Mutations in a minibinder against a bacterial Rho termination factor N-terminal domain-containing protein

A tryptophan on one of the target's strands is the landmark of this site, and the first helix of a 63-residue helical minibinder lies against it. Nearby strands, loops and a helix form the rest of the surface. The target is a bacterial Rho termination factor N-terminal domain-containing protein, possibly represented by one domain. All structures and effects described here are computed, and none has been confirmed by experiment.

Target sequence: MSEVDTETPVVQDELATLKHRADMLGISYHPSIGVEKLREKVRAALEEAAPATASQEEEPSVPEEETLAQKRVRLRKEAAALVRIRVTCMNPAKAEWEGEVFTAGNASVGSFRKYVPFNADEGWHVPNIIYKQMRDRQCQVFTTVRDSRGNSVRKGKLIREFAIEVLPQLTKAELEELARRQAMAGSID

Starting binder: SSDEEAYLRYMNILEDAIQLVRAFPERESYERNVGGLAAAYPDPEDGRRAIALANRIYEERNR

The two are predicted to dock like this:
Amino acid sequence: MSEVDTETPVVQDELATLKHRADMLGISYHPSIGVEKLREKVRAALEEAAPATASQEEEPSVPEEETLAQKRVRLRKEAAALVRIRVTCMNPAKAEWEGEVFTAGNASVGSFRKYVPFNADEGWHVPNIIYKQMRDRQCQVFTTVRDSRGNSVRKGKLIREFAIEVLPQLTKAELEELARRQAMAGSID
Amino acid sequence: SSDEEAYLRYMNILEDAIQLVRAFPERESYERNVGGLAAAYPDPEDGRRAIALANRIYEERNR
């Protein structure tokens, strides 16, 4: 009874989004699955797949001859490198949010500011530094349980705020279409 | 150089506009997201350019 998620407009929107993402990930689930269980399945699938493809945190040894200026150029390139992602917002407080503006940076790499939509099925390019910030952010969610007296009580749990799928780079045809549109953009003067 | 910086800034606006229209083919979702896109630009002129370019691409796709 209280272990079954009660669907509200906010919870129903999140559930529909998670089912869509689960289908895209190939995750099987029962059609009447609760939002909490589906959230865990999506999160787990993405976390299990993530370490080799999305994380570039380990640096190879760099020759001692790299100058400070060369190091800054390398770090800026690493921070600015584009990652194509699909984001599912796991925070119920943001269930009606279309997306969020993220800002990341430091003195070495500069500042990055990017709008990231939560429902961009085709993917969205972000700088790597913003991807890492989103990957690491957490939020608190609550489940309803019964206490020993039969009252409904909310229990809190800390989860990652975003479940992030790293997508393949654009195909050659897609890159050619972007290049053609960029050439046509001279007409926006 | 300042010419290179202006070019890269323009290319970021174009990329954002293109990917917004790809991501949101339906008008209601597009309209909900185009404002968020503009908010990512500290210079309001860049926000207006991004909206204008996105709207133009959106109309071309829906002809």

Each mutant is built from and compared with the incumbent, the best design up to that point. Mutations are always in the binder, and every residue numbered above 63 belongs to the target.

The first mutant combines p.Arg22Lys, p.Arg32Ala and p.Ala39Gly. In helix 1, Arg22 grazes target Glu122, Leu170 and Glu174. In helix 2, Arg32 forms a salt bridge with Glu98, and the Ala39 backbone hydrogen-bonds to Arg113. Predicted affinity falls sharply, and the mutant is dropped. No reliable pose emerges, and the three effects cannot be separated.

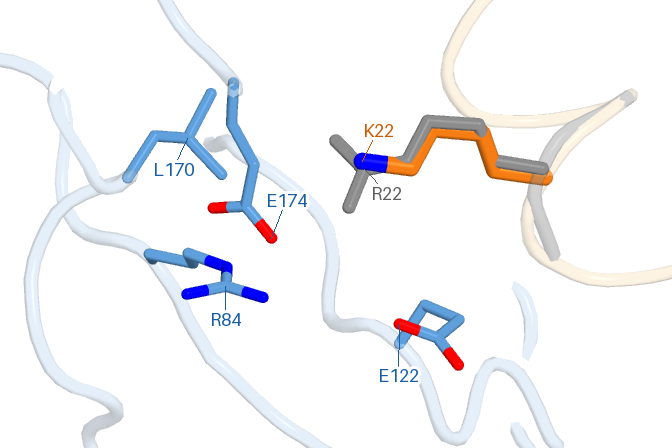
Binder p.Arg22Lys, overlaid on the earlier pose, near target Glu122, Leu170 and Glu174, with the old side chain gray, the new one orange and target residues blue. Throughout, dashed lines are the polar contacts of just the one model drawn; a bond that most other predictions lack is treated as absent in the text.

Next come p.Leu14Gln and p.Gln19Lys in helix 1. Leu14 rests against target Gln182, while Gln19 lies on Trp124 and hydrogen-bonds to the His125 backbone. This is a far poorer predicted binder and is not kept. Its placement is uncertain; losing the Gln19 amide is a plausible cause, though not an isolated one.

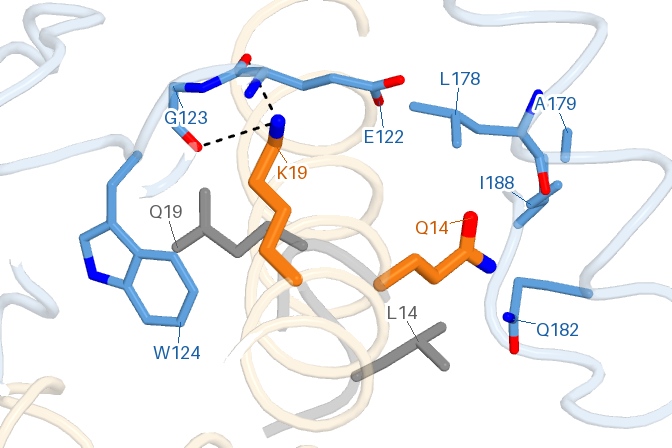
Binder p.Gln19Lys and p.Leu14Gln with target Trp124, Leu178 and Gln182.

The mutation p.Asn33Arg replaces a helix 2 residue that both touches and hydrogen-bonds to target Tyr115. It is expected to hurt badly and is discarded. The complex has no dependable pose, perhaps because a long, charged arginine cannot reproduce the close fit of a short amide.

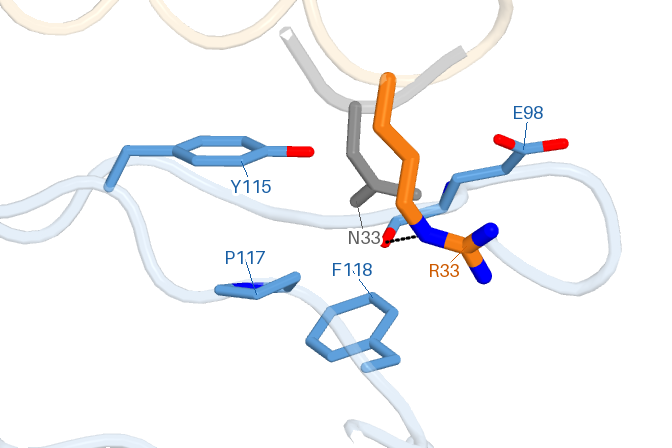
Binder p.Asn33Arg with target Glu98, Tyr115 and Pro117.

With p.Arg22Ala, the side chain that brushes target Glu122, Leu170 and Glu174 is cut to a methyl group. Predicted affinity rises, and this mutant becomes the incumbent. Ala22 has no persistent contact yet, but the pose shifts, suggesting that the bulky arginine hindered a better fit.

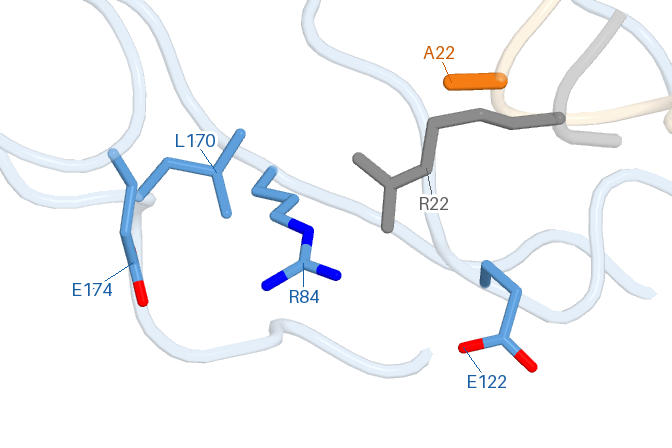
Binder p.Arg22Ala with target Glu122, Leu170 and Glu174.

In p.Arg32Phe, an aromatic ring replaces the salt-bridge partner of target Glu98. The result is a much poorer predicted binder, so Arg32 stays. The binder adopts a different pose, with Phe32 against Leu175. The ring may suit that greasy patch better than the acidic loop.

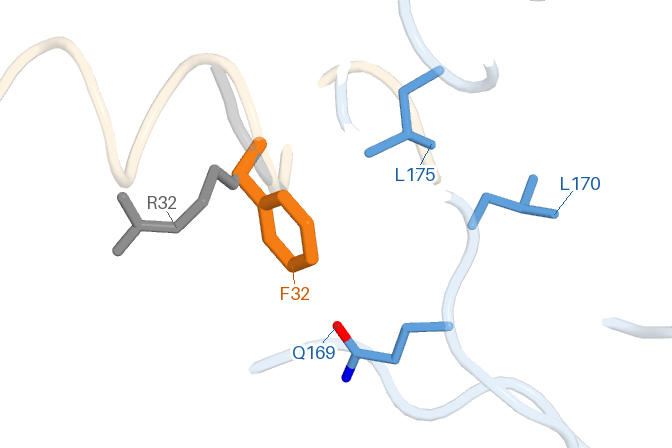
Binder p.Arg32Phe near target Leu170 and Leu175, with the old binder overlaid on the new pose.

The mutation p.Leu14Glu puts an acid in place of the leucine that meets target Gln182. It is expected to help and is carried forward. The pose shifts, Glu14 forms a salt bridge with Lys172, and binder Ile18 gains contact with Lys172, Leu175 and Glu176. The charge pair probably helps align the two helices, outweighing repulsion from nearby Glu176.

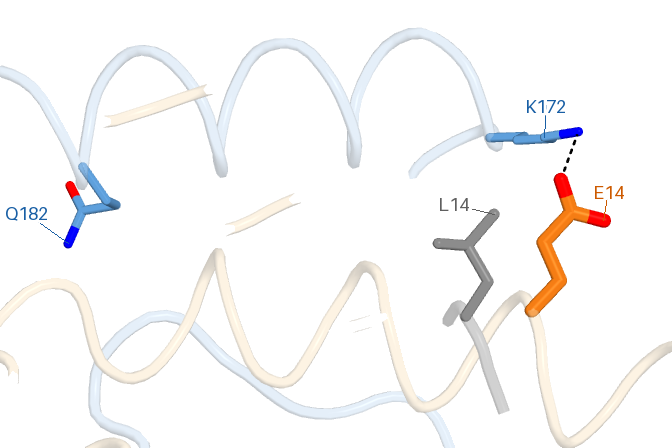
Binder p.Leu14Glu with target Lys172 and Gln182.

Another mutant joins p.Arg32Lys, p.Leu37Glu and p.Arg61Tyr. Arg32 pairs with target Glu98, and Leu37 in helix 2 skims Tyr115. Arg61 in helix 3 lies against Ala179, Ala183 and the like-charged Arg180. Predicted affinity falls steeply, and the incumbent stands. Without a trustworthy pose, no single mutation can be blamed.

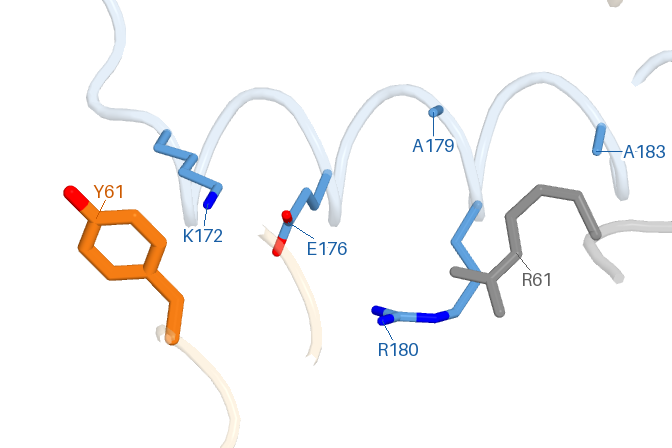
Binder p.Arg61Tyr, overlaid on the earlier pose, with target Ala179, Arg180 and Ala183.

The pair p.Glu14Met and p.Ala22Phe alters the partner of target Lys172 and an alanine that now sits against Leu178 and Ala179. Together they are expected to hurt greatly, and neither is kept. In a shifted pose, Met14 meets Gln182, Phe22 meets Glu177 and Leu178, and binder Ile18 leaves Lys172 and Glu176. Both the lost salt bridge and the added bulk may contribute.

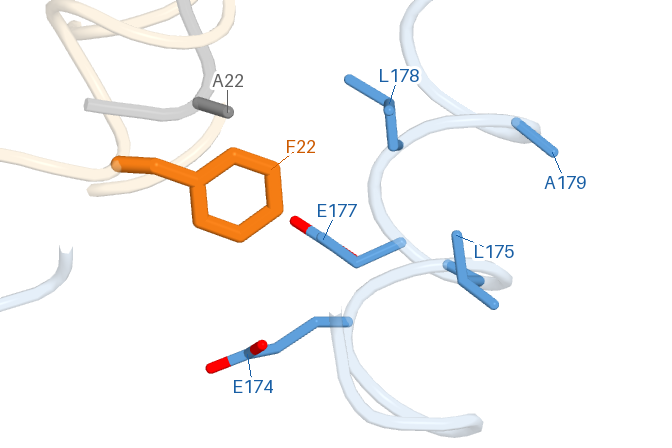
Binder p.Ala22Phe with target Glu177, Leu178 and Ala179.

The mutations p.Ile18Leu and p.Arg61Leu change the residue contacting target Lys172, Leu175 and Glu176 and the arginine beside Arg180. The mutant is a better predicted binder and takes over as incumbent. Leu18 touches Lys172 and Glu176, and Leu61 touches Ala179 and Arg180, although binder Val21 loses Ala179. Relief of charge repulsion at position 61 is a reasonable explanation, but neither mutation is tested alone.

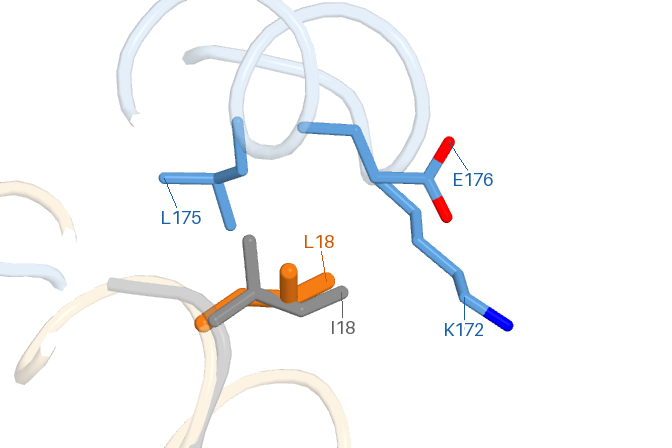
Binder p.Ile18Leu with target Lys172, Leu175 and Glu176, the old binder overlaid on the new pose.

The following mutant carries p.Asn12Glu, p.Glu15Phe and p.Asn62His. In helix 1, Asn12 has no lasting contact, and Glu15 only grazes target Leu82, Lys172 and Leu175. Asn62 in helix 3 just reaches Ala183. Predicted affinity rises, and all three are retained. Glu12 forms a salt bridge with Lys114, Phe15 settles against Leu82, His125 and Leu175, and His62 rests on Ala183, while the pose shifts and Leu18 releases Lys172. The new charge pair and the ring on a largely nonpolar patch are both plausible contributors.

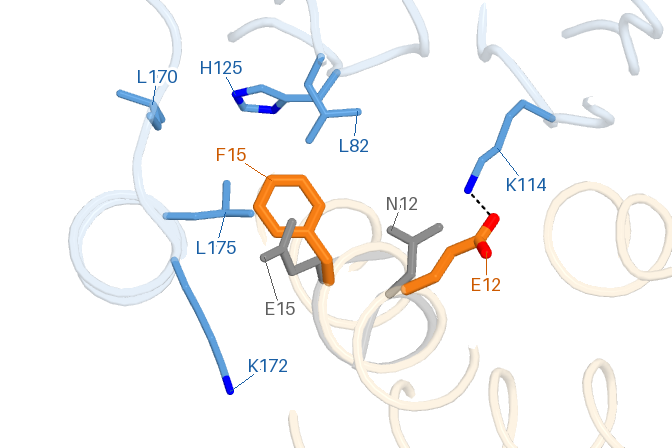
Binder p.Glu15Phe and p.Asn12Glu with target Leu82, Lys114, His125 and Leu175.

The mutation p.Gln19Leu acts on a glutamine that touches target Trp124, His125 and Leu175 and hydrogen-bonds to both the backbone and side chain of His125. It is expected to hurt severely and is rejected. The pose shifts, and Leu19 keeps the same neighbours but cannot form the hydrogen bonds. Packing alone appears insufficient here.

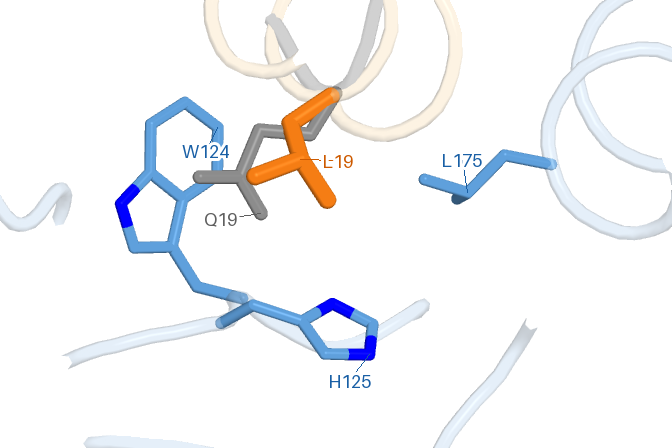
Binder p.Gln19Leu with target Trp124, His125 and Leu175, the old binder overlaid on the new pose.

Larger side chains arrive with p.Leu18Tyr and p.Ala40Gln. Leu18 now lies on target Leu175 and Glu176. Ala40, in helix 2, contacts Val101, Lys114 and Tyr115 and hydrogen-bonds to Arg113 through its backbone. Predicted affinity is about level, so the incumbent remains. Tyr18 keeps the leucine's partners, while Gln40 touches Lys114 and hydrogen-bonds to the Tyr115 backbone. Binder Phe15 gains Lys172 and Leu37 loses Trp124, so gains and losses may cancel.

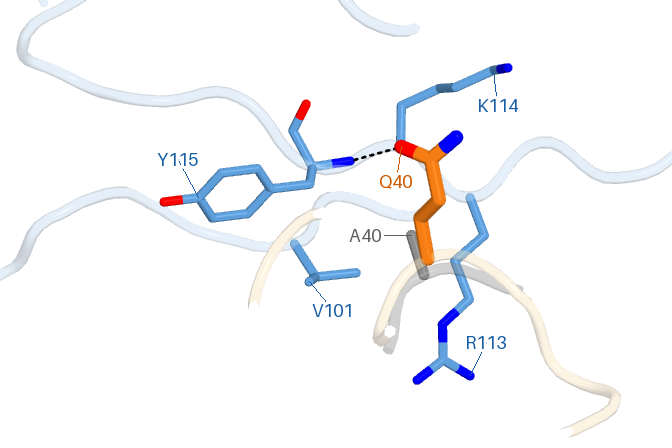
Binder p.Ala40Gln with target Val101, Arg113, Lys114 and Tyr115.

Taken alone, p.Arg32Ala removes the arginine paired with target Glu98. It is expected to make little difference and is not adopted. Ala32 still touches Glu98, so the salt bridge seems dispensable in this design. The earlier loss with phenylalanine therefore probably reflects the ring more than the missing charge.

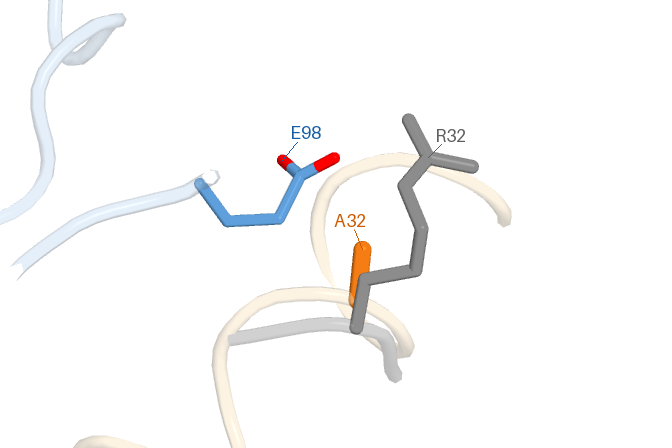
Binder p.Arg32Ala with target Glu98.

The combination of p.Glu12Lys and p.Gln19Ile reverses the charge facing target Lys114 and replaces the amide bonded to His125. It yields a far poorer predicted binder, which is set aside. No credible pose is found. Repulsion from Lys114 and the loss of hydrogen bonding could each be responsible.

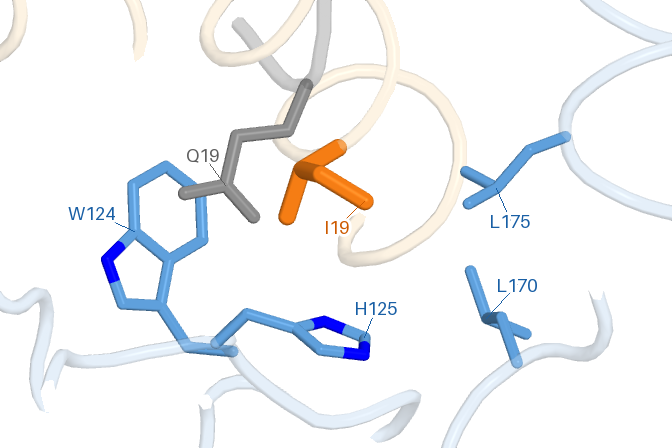
Binder p.Gln19Ile with target Trp124, His125 and Leu175.

In another mutant, p.Ala22Phe accompanies p.Phe24Tyr. Ala22 contacts target Leu178 and Ala179, and Phe24, in the loop after helix 1, covers Pro117, Asn119 and Ala120. Predicted affinity falls a long way, and both are dropped. The pose shifts as Phe22 adds Leu175, while Tyr24 keeps Pro117 and hydrogen-bonds to the Phe118 backbone. Binder Gln19 loses Leu175 and Leu37 loses Trp124. Crowding at position 22 is plausible, though the tyrosine may share the blame.

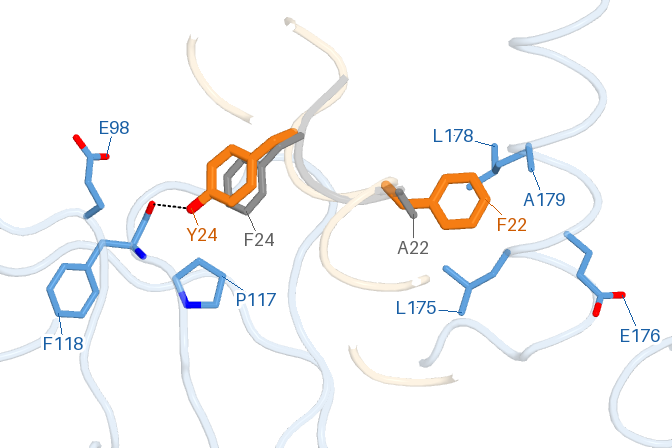
Binder p.Ala22Phe and p.Phe24Tyr with target Pro117, Phe118, Leu178 and Ala179, the old binder overlaid on the new pose.

The mutation p.Ala40Gly removes the methyl group lying against target Val101, Lys114 and Tyr115. Predicted affinity is essentially unchanged, and alanine stays. Gly40 makes only glancing contact with these residues and Arg113, which suggests that the methyl contributes little.

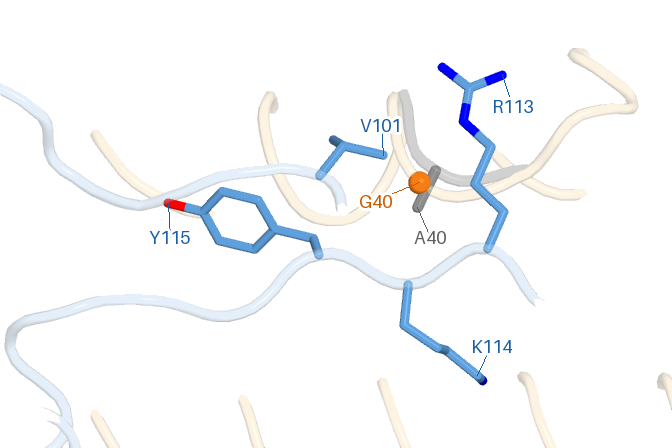
Binder p.Ala40Gly with target Val101, Arg113, Lys114 and Tyr115.

With p.Ala22Ile, a branched side chain replaces the alanine against target Leu178 and Ala179. It is expected to hurt and is not retained. Ile22 also reaches Glu122 and Leu175, and its backbone hydrogen-bonds to Gln182. Elsewhere in the binder, Leu61 gains Ala183, but Gln19 loses Leu175, Pro25 loses Gln182 and His62 loses Ala183. Extra bulk here apparently comes at the neighbours' expense.

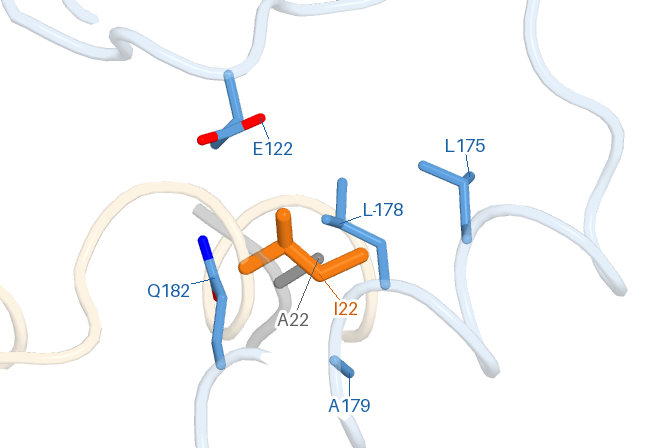
Binder p.Ala22Ile with target Glu122, Leu175, Leu178, Ala179 and Gln182.

The best design overall carries p.Asn12Glu, p.Leu14Glu, p.Glu15Phe, p.Ile18Leu, p.Arg22Ala, p.Arg61Leu and p.Asn62His. It is a far better predicted binder than the starting design, and its interface is modelled with confidence.

Final binder: SSDEEAYLRYMEIEFDALQLVAAFPERESYERNVGGLAAAYPDPEDGRRAIALANRIYEELHR

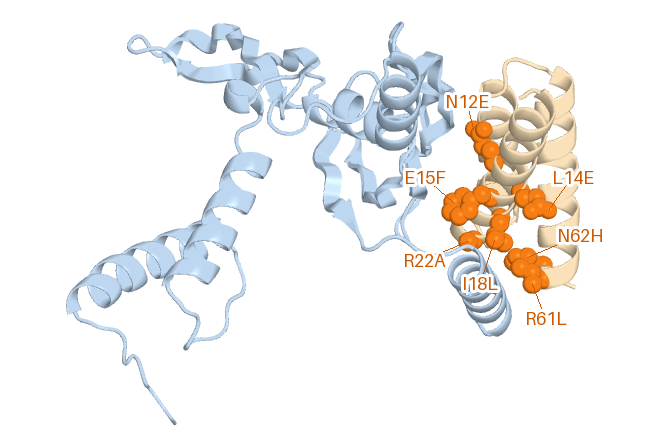
The final complex, with the target pale blue, the binder pale orange and side chains that differ from the start as orange spheres.

The predictions favor a binder whose first helix spans the target's Trp124 strand and its Lys172 to Ala183 helix. They favor glutamine at binder position 19 to hydrogen-bond with His125, glutamate at 14 to pair with Lys172, alanine at 22 against Leu178 and Ala179, and asparagine at 33 beside Tyr115. Support for Glu12 facing Lys114, Phe15 on the Leu82 patch, Leu18, Leu61 and His62 comes only from combined mutations. Binder Asp16 also pairs with Lys114, Leu20 and Ala23 cover Trp124, and Phe24 covers the Pro117 loop, though none is varied alone. Positions 32 and 40 tolerate smaller side chains. The predictions argue against bulk at 22, a nonpolar residue at 19, phenylalanine at 32 and arginine at 33, and more tentatively against positive charges facing target Lys114 or Arg180.